# Fitting a nanobody to a TusA-like sulfurtransferase

How does a binder cover a surface where oily side chains lie among charged ones? Burying hydrocarbon is favorable, but stripping water from a charge is costly unless a partner replaces it. A largely helical site on our target, a TusA-like sulfurtransferase from Gammaproteobacteria, poses this problem. All structures and binding effects here are computed, not measured.

Target: MIETLTCDAELDARGLNCPLPLLKAKMELNRLASGAVLKVIATDAGSQRDFSTFARLSGHTLLHETAESGTYTYWLRKA

Starting nanobody: EVQLVESGGGLVQAGGSLRLSCVASGIKISDHFLAWYRQPPGNERDWVATIIEGMIFYADSVKGRFTVSRDNAKNTLYLQMNSLEPEDTATYYCWDADNEIWGQGTLVTVSS

Numbering is sequential along each chain, not by an antibody scheme. Every mutation is made in the best nanobody so far, the incumbent.

## 1. Positions 57 and 98

Problem: What's the likely effect of asparagine in place of Phe57 and tryptophan in place of Asp98?

Solution: Likely a loss in binding. In CDR2, Phe57 covers target Cys18, Pro19, Leu22 and Asp50; in CDR3, Asp98 forms a salt bridge with target Lys26. The variant has no reliable pose, and either mutation could be responsible.

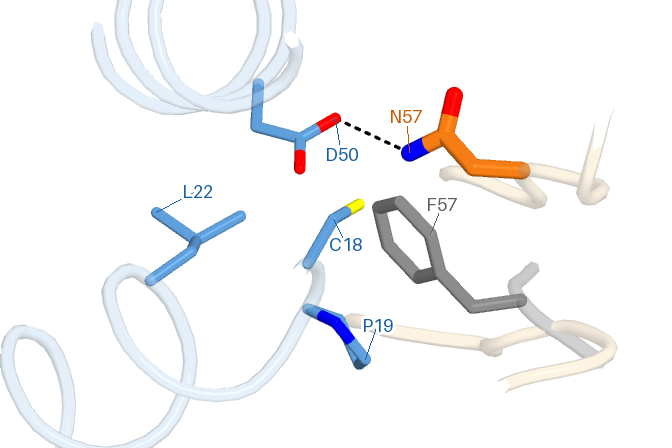
Asparagine in place of Phe57 near target Cys18, Pro19, Leu22 and Asp50, with the old side chain gray, the new orange and target residues blue. Here and below, any dashes link polar atoms that lie close in one sampled model; the text counts only contacts that most of the models share.

## 2. Position 98

Problem: Is the variant with threonine in place of Asp98 predicted to bind less well than the incumbent?

Solution: Yes, less well. Its placement is uncertain, but neutral threonine cannot keep the salt bridge to target Lys26, a plausible cause.

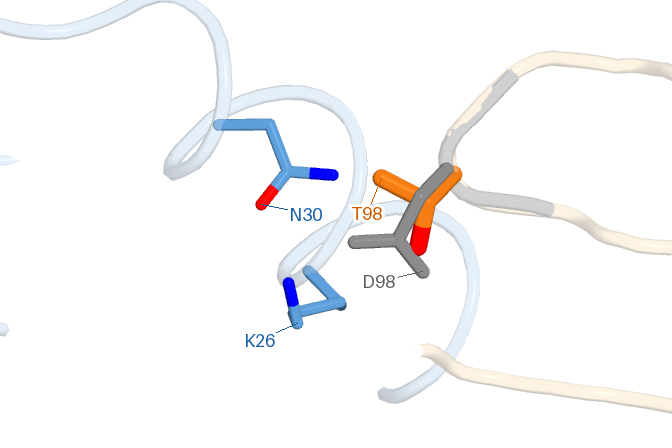
Threonine in place of Asp98, overlaid on the earlier pose near target Lys26 and Asn30.

## 3. Positions 33 and 97

Problem: What is the expected affinity change with leucine in place of Phe33 and arginine in place of Ala97?

Solution: A decrease. Phe33, in CDR1, rests against target Lys26 and Phe54, while Ala97 grazes target Met27. Losing the ring or adding a bulky charge could hurt; no dependable pose emerges to tell us which.

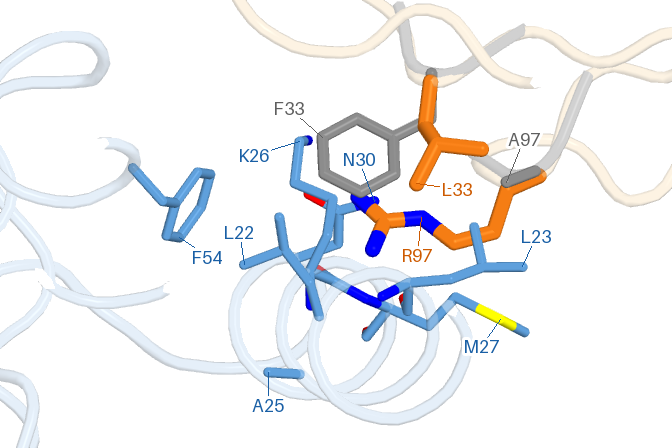
Leucine in place of Phe33 and arginine in place of Ala97, overlaid on the earlier pose near target Lys26, Met27 and Phe54.

## 4. Position 57

Problem: What's the likely effect of glycine in place of Phe57?

Solution: Likely a loss in binding. The pose is unresolved, but glycine has no side chain, so the packing around target Cys18 and Pro19 presumably goes.

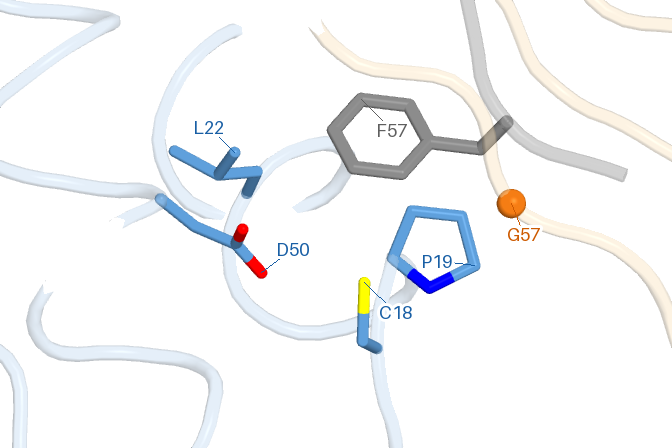
Glycine in place of Phe57, near target Cys18, Pro19, Leu22 and Asp50.

## 5. Positions 52 and 57

Problem: Is binding predicted to weaken with threonine in place of Ile52 and tyrosine in place of Phe57?

Solution: No, it stays about the same. Tyrosine keeps the ring's contacts and adds a hydrogen bond to target Asp50. Threonine gives up isoleucine's packing against target Leu22 and Phe54, though binder Phe33 and Met55 now reach that leucine. Gains and losses may cancel, and the incumbent stays.

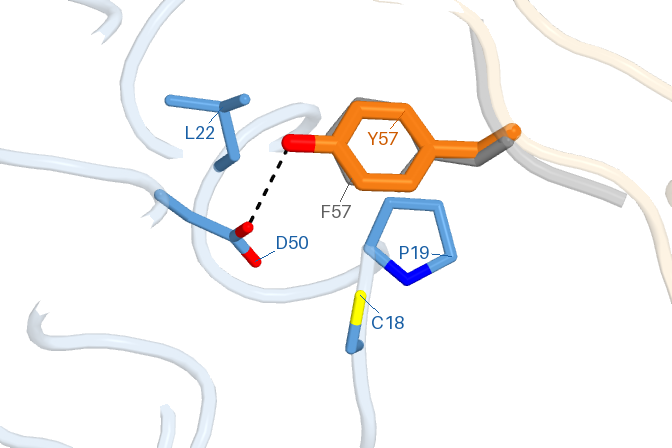
Tyrosine in place of Phe57, near target Cys18, Pro19, Leu22 and Asp50.

## 6. Positions 53, 57 and 98

Problem: What is the expected affinity change with isoleucine in place of Glu53, valine in place of Phe57 and tyrosine in place of Asp98?

Solution: A decrease. Glu53 originally lies against target Leu57, and the variant cannot be placed reliably. Removing both ring and salt bridge may mask whatever isoleucine does.

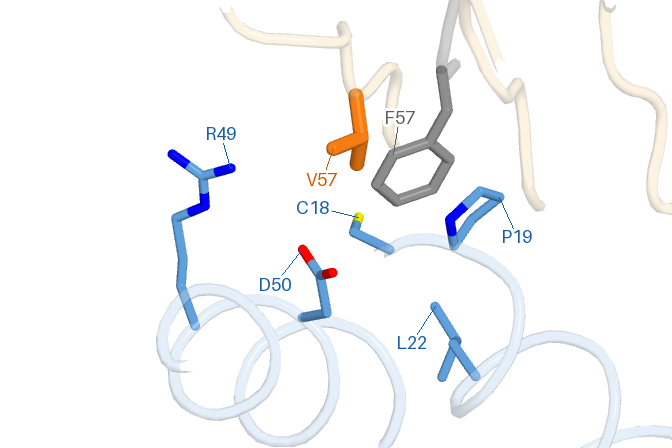
Valine in place of Phe57, near target Cys18, Pro19, Leu22 and Asp50.

## 7. Position 57

Problem: What's the likely effect of histidine in place of Phe57?

Solution: Likely a gain in binding, making this the incumbent. Histidine still covers target Cys18 and Pro19 and adds a hydrogen bond to target Asp50. Target Leu22 now meets binder Phe33 instead of positions 52 and 57. A ring with a hydrogen-bond donor seems to suit this partly charged spot.

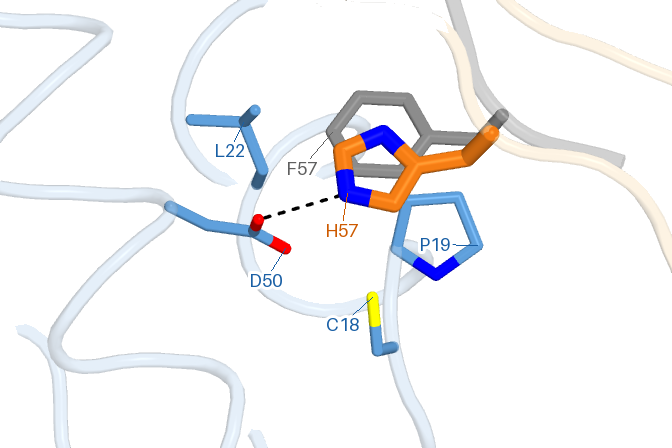
Histidine in place of Phe57, near target Cys18, Pro19, Leu22 and Asp50.

## 8. Positions 33 and 98

Problem: Is binding predicted to weaken with isoleucine in place of Phe33 and glutamine in place of Asp98?

Solution: Yes, greatly. The variant loses a ring spanning target Leu22, Leu23, Lys26 and Phe54, plus the charge paired with that lysine. No trustworthy pose results, and both losses may contribute.

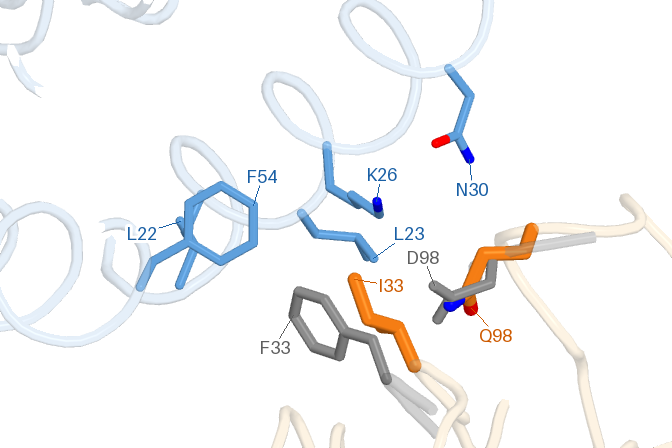
Isoleucine in place of Phe33 and glutamine in place of Asp98, near target Leu22, Leu23, Lys26 and Phe54.

## 9. Positions 52 and 53

Problem: What is the expected affinity change with leucine in place of both Ile52 and Glu53?

Solution: A large increase, and both mutations are kept. Ile52 reaches only target Phe54; Leu52 adds target Leu22 and Lys26. Glu53 reaches only target Leu57; Leu53 adds target Phe54 and Ser58. The leucines probably cover this oily patch better.

The pose also shifts. Among other changes, binder Asp31 gains a backbone hydrogen bond to target Lys26, while binder Trp95 leaves target Met27. Neither mutation earns sole credit.

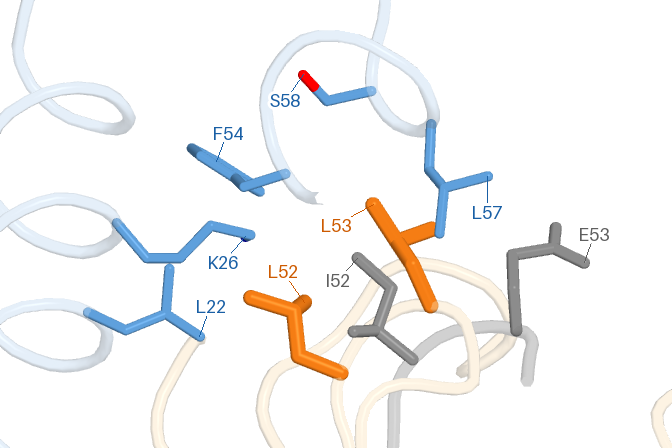
Leucine in place of both Ile52 and Glu53, near target Leu22, Lys26, Phe54, Leu57 and Ser58.

## 10. Positions 52 and 55

Problem: What's the likely effect of lysine in place of Leu52 and valine in place of Met55?

Solution: Likely a large loss in binding. Both original residues touch target Leu22 and Phe54. The new pose is uncertain, but lysine would bring positive charge near target Lys26, and valine lacks methionine's reach.

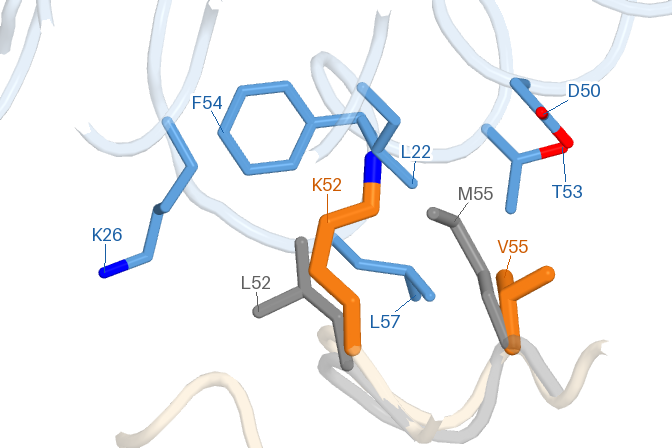
Lysine in place of Leu52 and valine in place of Met55, overlaid on the earlier pose near target Leu22, Lys26 and Phe54.

## 11. Positions 33 and 50

Problem: Is binding predicted to weaken with tyrosine in place of Phe33 and tryptophan in place of Thr50?

Solution: Yes, greatly. Tyrosine trades target Leu22 for Lys26. Threonine touches only target Pro19, whereas tryptophan also spreads over target Cys18 and Leu22, and binder His57 loses the proline. The added bulk may crowd a good fit.

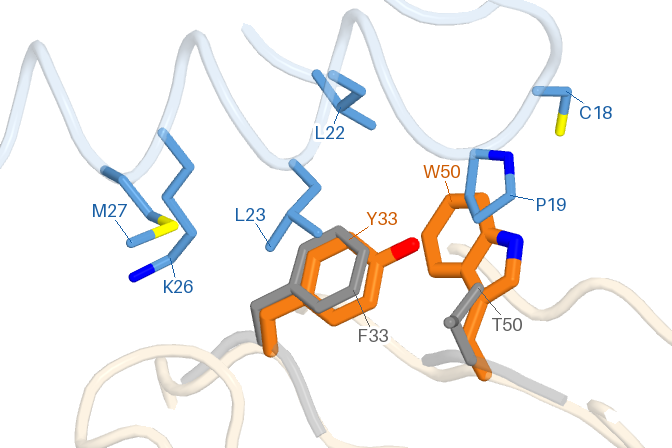
Tyrosine in place of Phe33 and tryptophan in place of Thr50, near target Cys18, Pro19, Leu22 and Lys26.

## 12. Position 56

Problem: What is the expected affinity change with threonine in place of Ile56?

Solution: An increase, giving a new incumbent. Neither residue touches the target consistently, and binder Thr50 eases off target Pro19. The contacts do not explain this gain.

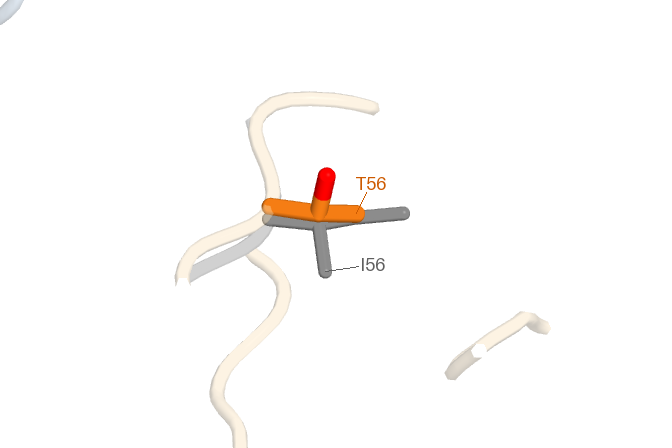
Threonine in place of Ile56, with no target residue close enough to draw.

## 13. Position 50

Problem: What's the likely effect of proline in place of Thr50?

Solution: Likely a large loss in binding. Proline presses on target Pro19, which threonine only brushes, and CDR3 gains contacts. However, binder Asp31 and Leu52 release target Lys26, and binder Phe33 swaps target Pro19 for that lysine. Proline's rigid backbone may distort the binding surface.

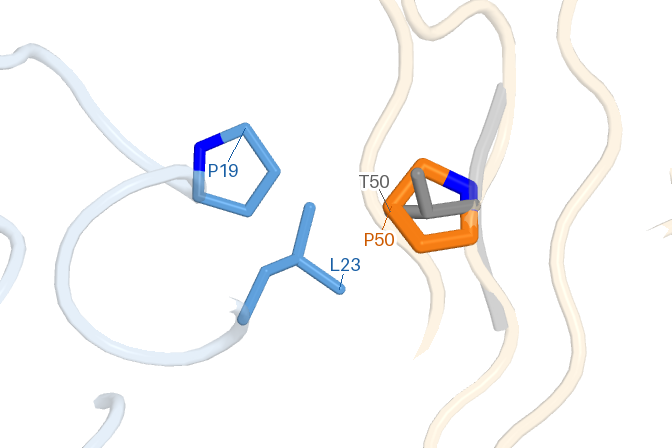
Proline in place of Thr50, near target Pro19 and Leu23.

## 14. Positions 28, 30 and 54

Problem: Is binding predicted to weaken with isoleucine in place of Lys28, glutamate in place of Ser30 and alanine in place of Gly54?

Solution: No, it improves, and all three carry forward. The two CDR1 positions make no lasting target contact before or after, and alanine adds only a faint touch on target Leu57. The cause remains unclear.

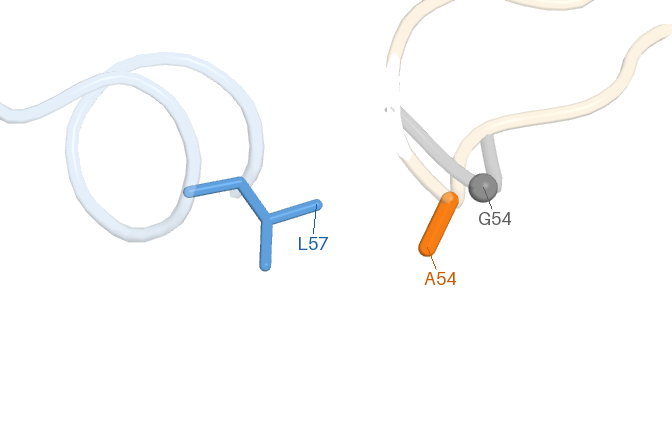
Alanine in place of Gly54, near target Leu57.

## 15. Position 98

Problem: What is the expected affinity change with threonine in place of Asp98 in this incumbent?

Solution: A large decrease. Aspartate pairs with target Lys26 and hydrogen-bonds to target Asn30. Threonine merely skims that asparagine, and binder Ala97 loses target Met27. As in variant 2, the carboxylate appears important.

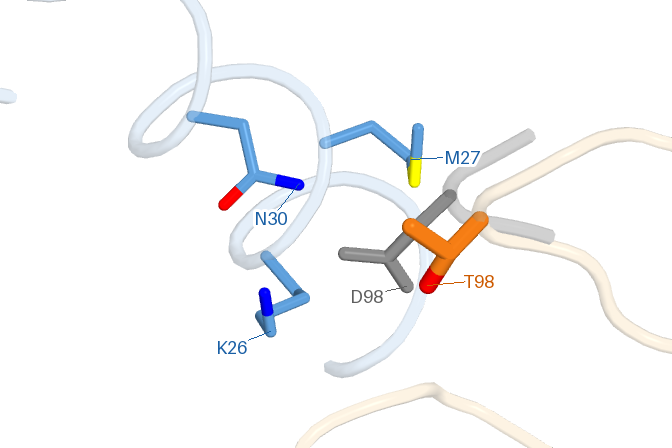
Threonine in place of Asp98, near target Lys26, Met27 and Asn30.

## 16. Position 53

Problem: What's the likely effect of asparagine in place of Leu53?

Solution: Likely a large loss in binding. Asparagine keeps target Leu57 but loses target Phe54 and Ser58. Other contacts rearrange, and binder Asp31 loses its backbone hydrogen bond. A polar amide seems a poor cover for this greasy surface.

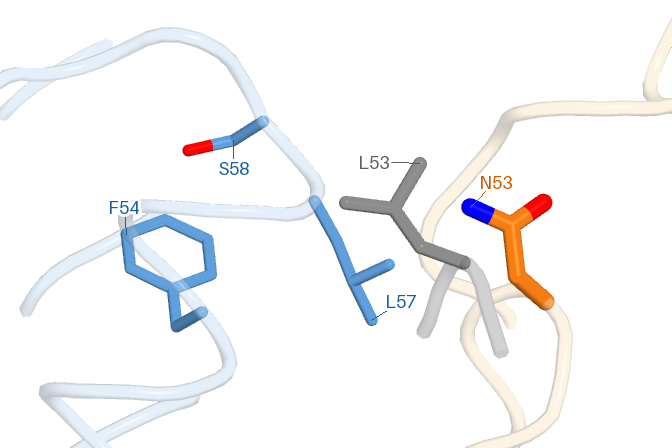
Asparagine in place of Leu53, near target Phe54, Leu57 and Ser58.

## 17. Position 33

Problem: Is the variant with lysine in place of Phe33 predicted to bind less well than the incumbent?

Solution: Yes, far less well. The ring sits against target Pro19, Leu22 and Leu23. No convincing pose emerges with lysine, whose charge would probably be costly to bury there.

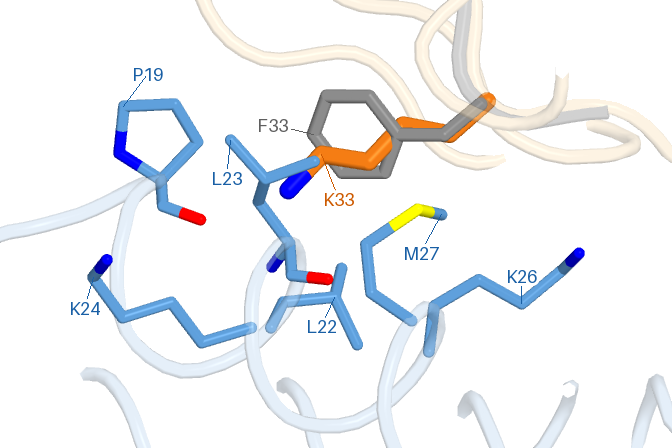
Lysine in place of Phe33, overlaid on the earlier pose near target Pro19, Leu22 and Leu23.

## What the target wants

Variant 14 is the best overall, predicted to bind far better than the start. It carries Ile28, Glu30, Leu52, Leu53, Ala54, Thr56 and His57.

Final nanobody: EVQLVESGGGLVQAGGSLRLSCVASGIIIEDHFLAWYRQPPGNERDWVATILLAMTHYADSVKGRFTVSRDNAKNTLYLQMNSLEPEDTATYYCWDADNEIWGQGTLVTVSS

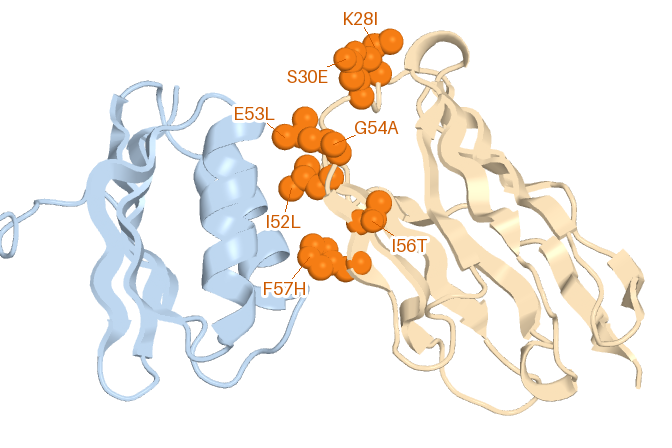
The final complex, with the target pale blue, the binder pale orange and side chains that differ from the start as orange spheres.

The predictions favor a hydrophobic center. Binder Phe33 lays a ring against target Pro19, Leu22 and Leu23, while binder Leu52, Leu53 and Met55 gather around target Phe54. Binder Trp47, Trp95 and Ala97 add packing on target Pro19, Leu23 and Met27, respectively.

They also favor partners for the target's polar groups. Binder His57 offers a hydrogen-bonding ring to target Asp50, and binder Asp98 offers a carboxylate to target Lys26 and Asn30. The backbone of binder Asp31 holds the same lysine.

In the binder, they disfavor lysine at 33, proline at 50, asparagine at 53, losing the ring at 57 and losing the charge at 98. Lysine at 52, valine at 55 and extra bulk at 33 and 50 also look unfavorable, though only paired mutations test them.